User: The target is a carboxymuconolactone decarboxylase-like domain-containing protein from Actinomycetes: MSNDNRLALGDAFPAAFKAQAAQTQALWKRAEEIGVGRDLIELVFVRCSQINGCAFCLDVHVREGLKAGLSTQKLSVTAAWREAGDVYSEQEHAALALAEIACAPARVPFTMEEQAHAREVLGDDAAALLSWAAICINGWNRMHALSATPVGG

The starting minibinder is: MIDRDMLYRAMYVLIHRFPPRFDFSVDELEDALIEAYEELGGENFTHGDLADAALEILREREAAR

Predicted starting complex, target first:
Amino acid sequence: MSNDNRLALGDAFPAAFKAQAAQTQALWKRAEEIGVGRDLIELVFVRCSQINGCAFCLDVHVREGLKAGLSTQKLSVTAAWREAGDVYSEQEHAALALAEIACAPARVPFTMEEQAHAREVLGDDAAALLSWAAICINGWNRMHALSATPVGG
Amino acid sequence: MIDRDMLYRAMYVLIHRFPPRFDFSVDELEDALIEAYEELGGENFTHGDLADAALEILREREAAR
């Protein structure tokens, strides 16, 4: 299918793209300040991209996740993470739970108990940071999905 | 002529790979864009103009700090 008829939202509204980029850069800066690893953030990005069906984002963030040290095993079973046992650390489980919470549609509400457990495991600063990572990538997922951004060219 | 679709796709990769400041020389940014471009399956395009456009956008964000 030709991509010639796409509405490429970054080019269509560069200032909005820039604002969203700035939000992501603030995320990276905060993660550095509080010691949240790039790997946890990429795990959230991957899971959200799967839930939201953004193939472009998923391709990018699996590659960035590998560079950040996530194993191919961790990246390959993220869609079934609840059944993956101790493949994921306790912190990774909490990060994945926050990704699910951020992506939950209103008709399928998340539970505050899941959020409370993630906060217990991560601490409030890291839980807030990882929740904002999910917010950031949800925006990017929407932008690229609506733009029909191609994977690999 | 700049392939603006590829510019924004490559910028997405750069935004998610590098720190908040882009203190790259033009040559370094060009090299980073080539890497991102190839990862995205890009074909041979003139990427010098892509580097210039990316720097303009990134410097505006930096100046807003």

Where do they meet?

Expert: Every structure and outcome here is a computational prediction, with nothing measured in an assay. The binder's first helix lies along a largely helical target surface, with aromatic Phe17, Trp28, Phe56 and Trp140 and charged Arg6, Asp11 and Glu64. Each round edits the template, meaning the best binder so far.

User: The first round changes binder Arg9 to Lys and Arg61 to Lys. Arg9, in helix 1, rests against target Phe56, Thr149 and Pro150, hydrogen bonding to Pro150's backbone. Arg61, in helix 3, grazes target Ala21, Ala22 and Gln25. Is this an upgrade?

Expert: No, it's predicted to be a sideways move, so the template stays. Lys9 makes the same contacts, as suits another long, positive side chain, while Lys61 makes no lasting ones.

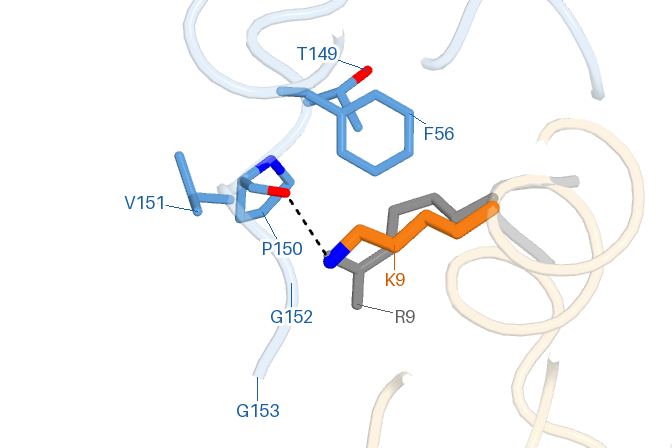
Arg9 to Lys near target Phe56 and Pro150, with the old side chain gray, the new one orange and target residues blue. Dashes in these pictures mark polar contacts in a single prediction; the text goes by what most predictions agree on, which may be fewer bonds.

User: Binder Tyr12, in helix 1, sits against target Phe56, Val60, His61, Trp140 and His144, hydrogen bonding to His61. What happens with Tyr12 to Asn?

Expert: Predicted binding deteriorates, and no reliable pose emerges. Small, polar Asn probably can't fill this aromatic pocket or reach the hydrogen bond. Tyr stays.

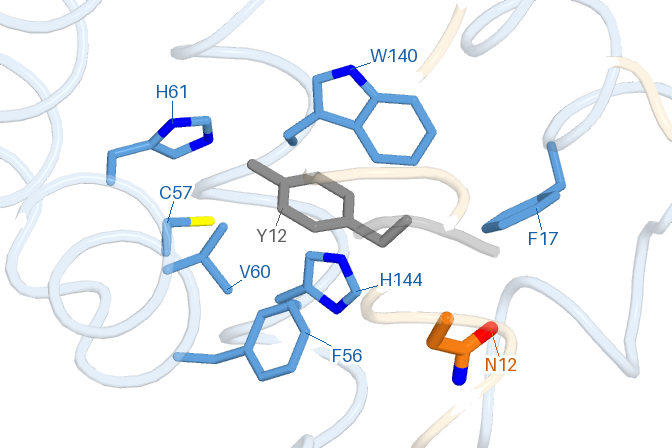
Tyr12 to Asn among target Phe56, His61 and Trp140.

User: Back to binder Arg9, beside target Phe56, Thr149 and Pro150. Would an Arg9 to Ser variant outcompete the template?

Expert: Plausibly not; they look evenly matched in the predictions. Ser9 touches only target Phe56, suggesting that the backbone hydrogen bond and positive charge are dispensable. The template keeps Arg.

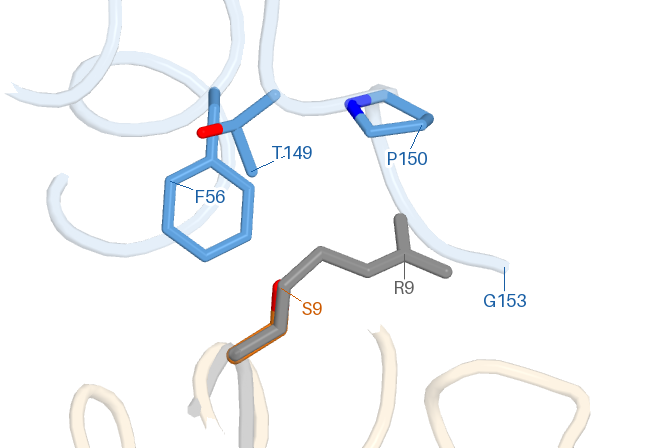
Arg9 to Ser near target Phe56 and Pro150.

User: Binder Ile15, in helix 1, nestles against target Phe17, Ala21 and Thr24, and its backbone hydrogen bonds to Gln25 and Trp28. Is binding impaired by Ile15 to Met?

Expert: Yes, it's predicted to be impaired, with no dependable placement. Met is also hydrophobic, so this spot may need Ile's compact, branched shape. Ile stays.

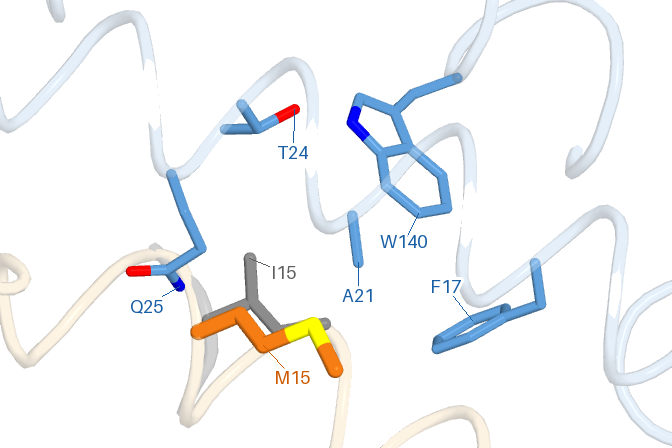
Ile15 to Met near target Phe17, Ala21 and Thr24.

User: Is binder Arg9 to Glu, at that same contact with target Phe56, Thr149 and Pro150, an upgrade?

Expert: No, it's a predicted downgrade and is dropped. The pose becomes uncertain. Since neutral Ser is tolerated, the likely trouble is a negative charge near the target's backbone carbonyls and Phe56 ring.

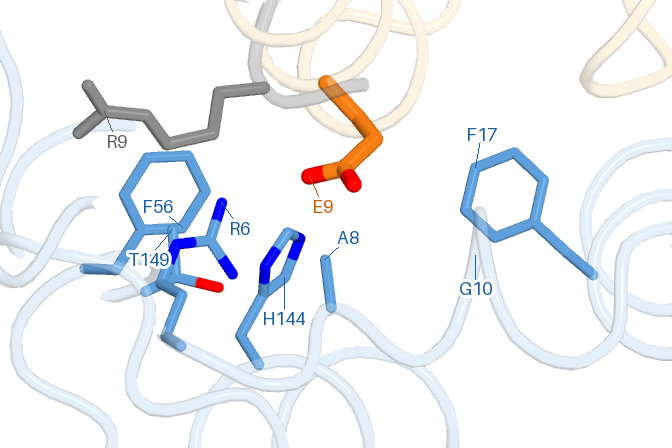
Arg9 to Glu near target Phe56 and Thr149.

User: Binder Arg61 only skims target Ala21, Ala22 and Gln25. What happens with Arg61 to Glu?

Expert: Predicted binding stays level, and the template stands. Glu61 just brushes target Lys18, so this position seems too peripheral for its charge to matter.

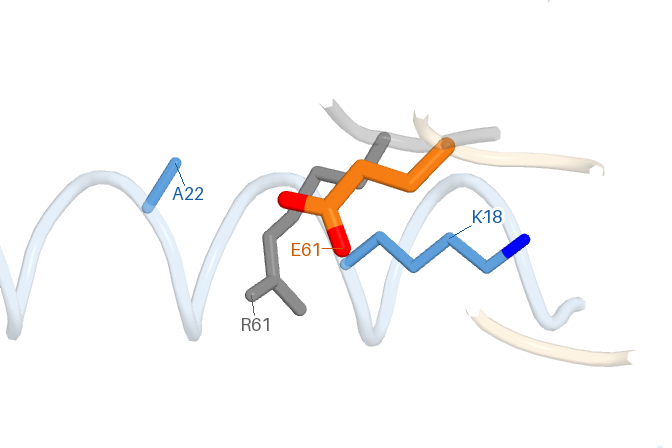
Arg61 to Glu near target Lys18 and Ala22, with the old binder laid onto the new pose.

User: Binder Tyr8, in helix 1, lies on target Gly10, Asp11 and Phe17. Would Tyr8 to Ile outcompete the template?

Expert: No, it's predicted to lose, and it finds no convincing pose. A flat ring probably covers this surface in a way that a shorter, branched chain can't. Tyr stays.

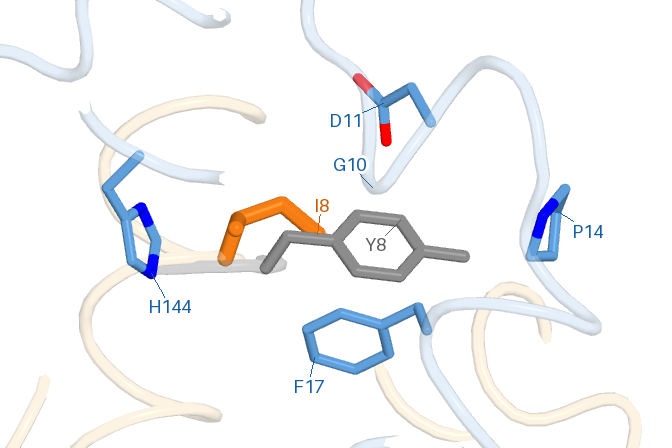
Tyr8 to Ile near target Gly10, Asp11 and Phe17.

User: Binder Phe22, in the loop after helix 1, grazes target Gln25. Is binding impaired by Phe22 to Asn?

Expert: No, predicted binding is preserved, with the template unchanged. Asn22 has no stable target contact, and the ring apparently contributes little.

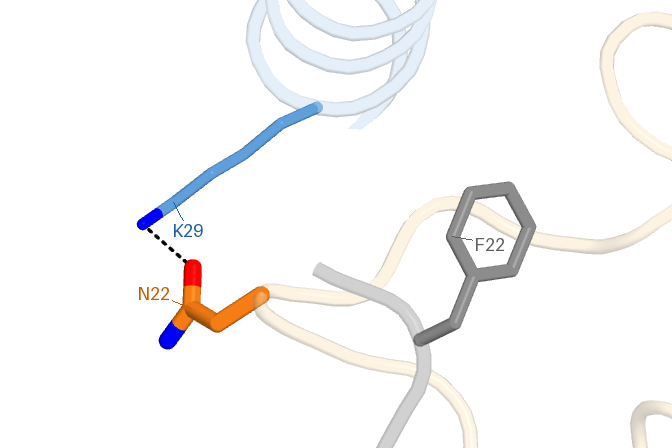
Phe22 to Asn near target Lys29, with the old binder laid onto the new pose.

User: In the same loop, binder Pro20 brushes target Gln25 and Lys29. Is Pro20 to Arg an upgrade?

Expert: No, it's a sideways move in the predictions, so Pro stays. Arg20 forms a salt bridge with target Glu32, but water may compete for that pairing and leave little net gain.

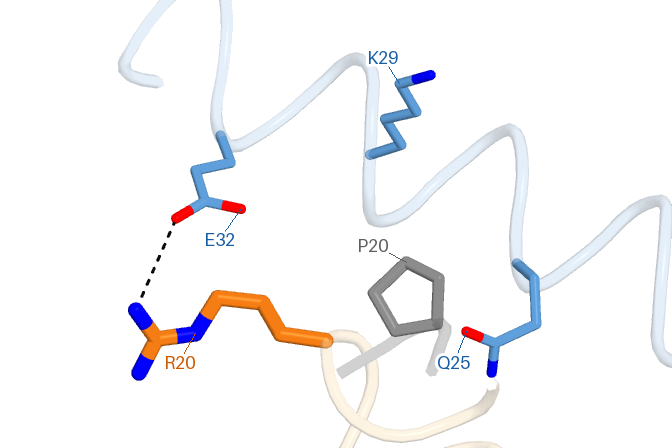
Pro20 to Arg near target Lys29 and Glu32.

User: Binder Ile2, just before helix 1, has no lasting contact with the target. What happens with Ile2 to Ser?

Expert: Predicted binding improves greatly, and this becomes the template. Ser2 only grazes target Asp11, but the pose shifts. Binder Arg4 and Tyr8 now meet target Pro14, and binder Ile15 reaches target Trp140, while binder Arg9 and Val13 lose contacts. Ser often caps the start of a helix, which might help helix 1 reseat; its own contact explains little.

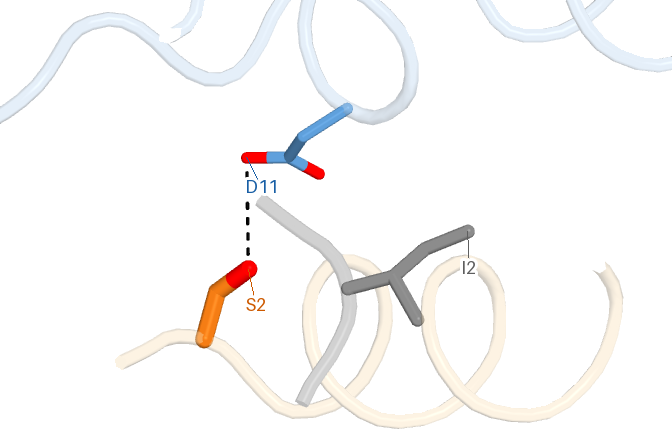
Ile2 to Ser near target Asp11, with the old binder laid onto the new pose.

User: Next are binder Asp5 to Glu and Phe18 to Ile. Asp5, in helix 1, forms a salt bridge with target Arg6 and touches Ala8. Phe18, in the loop, skims target Arg38. Would this variant outcompete the template?

Expert: Yes, it's predicted to, and both edits carry forward. The new residues keep the same contacts, and binder His47 gains one with target Gly153. That hardly explains the gain, and neither edit can be credited alone.

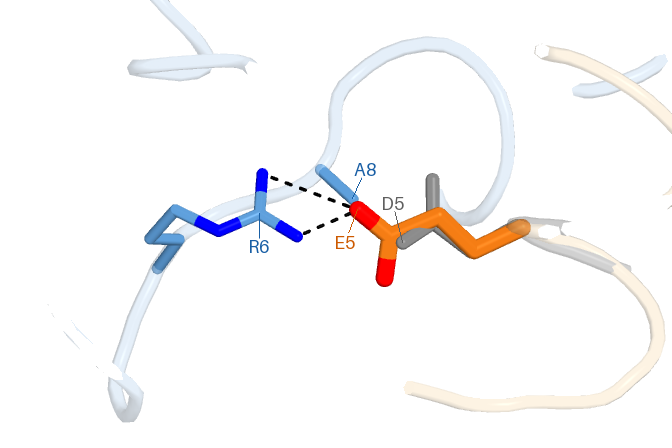
Asp5 to Glu near target Arg6 and Ala8.

User: In helix 3, binder His47 rests on target Phe56, Gly152 and Gly153, hydrogen bonding to Gly152's backbone, while binder Gly48 grazes target Gly153. Is binding impaired by His47 to Thr with Gly48 to Leu?

Expert: No, it's expected to be preserved, and neither edit is kept. Thr47 makes only a backbone hydrogen bond with target Gly153, and Leu48 brushes target Arg63 and Gly153. Both edits may be minor, or they may offset each other.

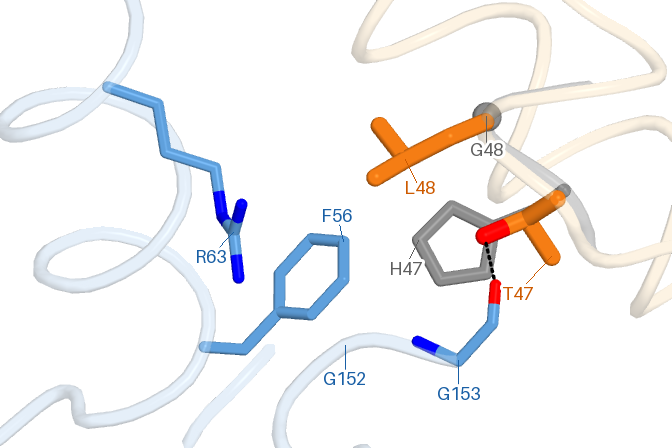
His47 to Thr and Gly48 to Leu near target Phe56, Arg63 and Gly153.

User: Binder Ile18 lightly touches target Arg38. Is Ile18 to Leu an upgrade?

Expert: No, it's a predicted sideways move, so Ile stays. Leu18 skims target Gln25 instead, and neither side chain seems buried enough for its shape to count.

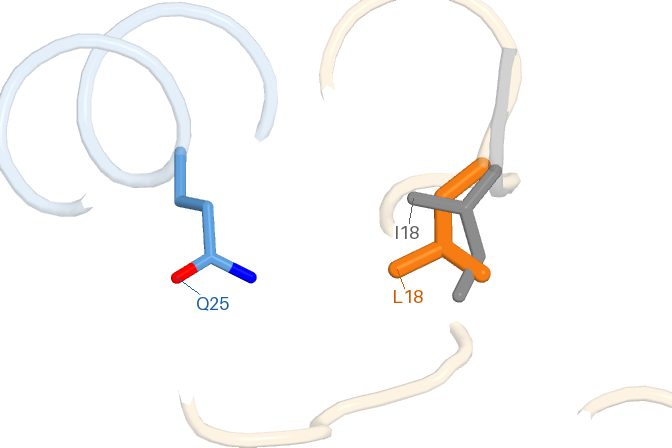
Ile18 to Leu near target Gln25.

User: Binder Ile15 now sits against target Ala21, Thr24 and Trp140, with a backbone hydrogen bond to Trp28. The backbone of binder Arg21, in the loop, bonds to target Glu32. What happens with Ile15 to His plus Arg21 to His?

Expert: Predicted binding deteriorates sharply, and both are dropped. His15 keeps the same neighbors but loses the backbone bond, while His21 adds contact with target Glu32. Given the Met result, a polar ring fitting poorly at position 15 is the likelier cause, though the pair isn't separated.

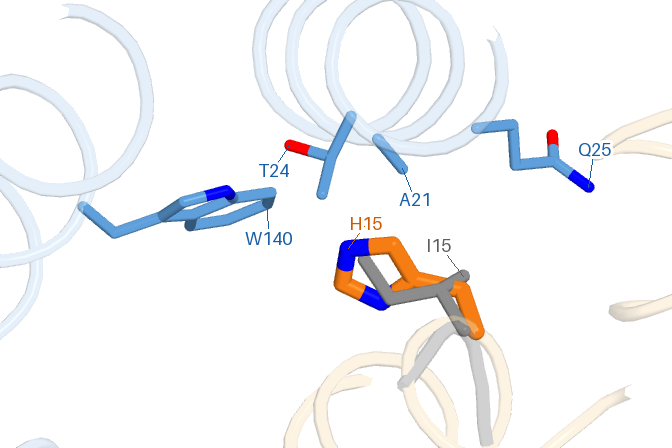
Ile15 to His near target Ala21, Thr24 and Trp140.

User: Binder Gly48 still just grazes target Gly153. Would Gly48 to Tyr outcompete the template?

Expert: Yes, the predictions say it would, making it the new template. Tyr48 lies against target Val60 and Arg63 and hydrogen bonds to Asp59 and Arg63, although binder His47 loses some contacts. A long ring with a polar tip probably suits this mixed patch, which Leu only brushes.

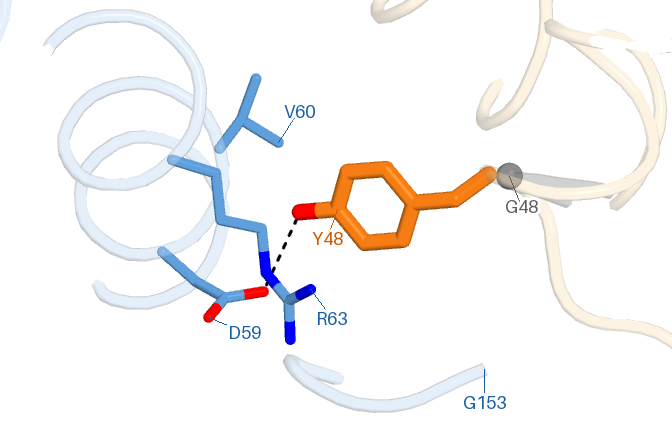
Gly48 to Tyr near target Asp59, Val60 and Arg63.

User: Binder Arg4, in helix 1, touches target Asp11 and Pro14, with a salt bridge to Asp11. Is binding impaired by Arg4 to Lys?

Expert: No, modelled binding is preserved, and the template keeps Arg. Lys4 still touches target Asp11 but loses the salt bridge and Pro14, so those contacts appear nonessential.

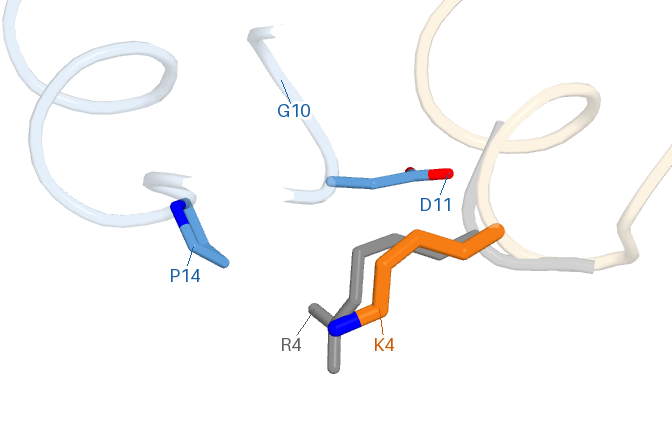
Arg4 to Lys near target Asp11 and Pro14.

User: Binder Tyr48 engages target Asp59, Val60 and Arg63. Is Tyr48 to Ala an upgrade?

Expert: No, it's a large predicted downgrade with no trustworthy pose, so Tyr stays. A methyl group presumably can't replace the ring's packing or hydrogen bonds. That isn't the whole explanation, since earlier templates hold a pose with Gly here.

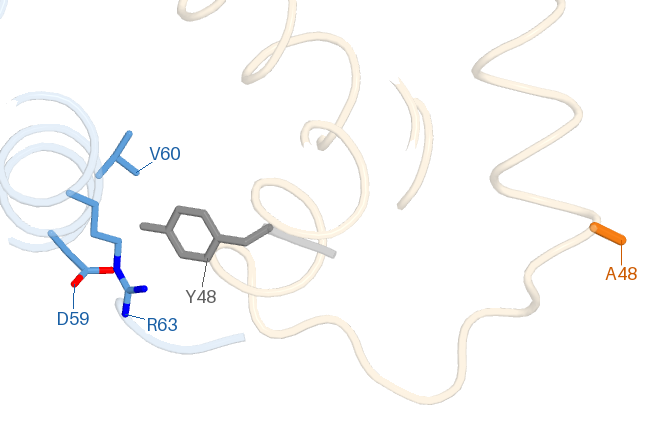
Tyr48 to Ala near target Asp59, Val60 and Arg63, with the variant laid onto the earlier design's pose.

User: Binder Arg9 now rests on target Phe56 and Thr149 and hydrogen bonds to the backbones of Pro150 and Gly152. What happens with Arg9 to Leu?

Expert: Predicted binding stays level, and Arg remains. Leu9 keeps the packing without the hydrogen bonds, again suggesting that they add little.

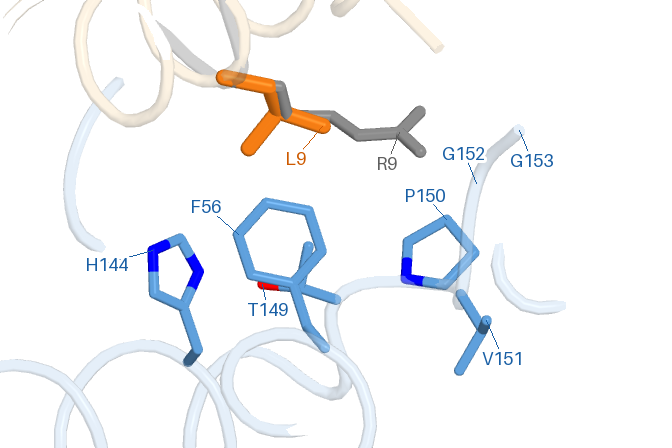
Arg9 to Leu near target Phe56, Thr149 and Pro150.

User: Which design is best overall?

Expert: The one carrying Ile2 to Ser, Asp5 to Glu, Phe18 to Ile and Gly48 to Tyr. It has a confidently modelled interface and is predicted to bind far better than the start: MSDREMLYRAMYVLIHRIPPRFDFSVDELEDALIEAYEELGGENFTHYDLADAALEILREREAAR

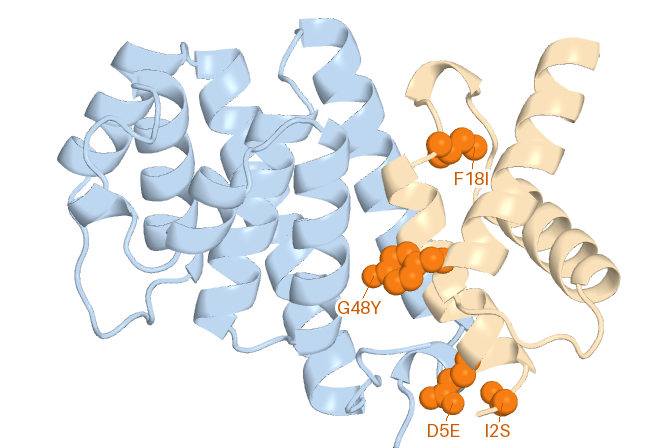
The final complex, with the target pale blue, the binder pale orange and side chains that differ from the start as orange spheres.

User: What does this target want from a binder?

Expert: The predictions favor a first helix with Tyr8 over target Gly10, Pro14 and Phe17, Tyr12 in the pocket around target Phe56, His61 and Trp140, and branched, hydrophobic Ile15 against target Ala21, Thr24 and Trp140. In helix 3, they favor Tyr48 spanning target Asp59, Val60 and Arg63.

They also favor small, polar Ser at binder position 2, which hydrogen bonds to target Asp11 in the final model, and Glu5 with Ile18 as a pair. Binder positions 4, 20, 22 and 61 tolerate the edits tried, and position 9 accepts positive or neutral side chains. The predictions argue against Glu at 9, shrinking the tyrosines at 8, 12 or 48, and replacing Ile15 with Met or, less certainly, His.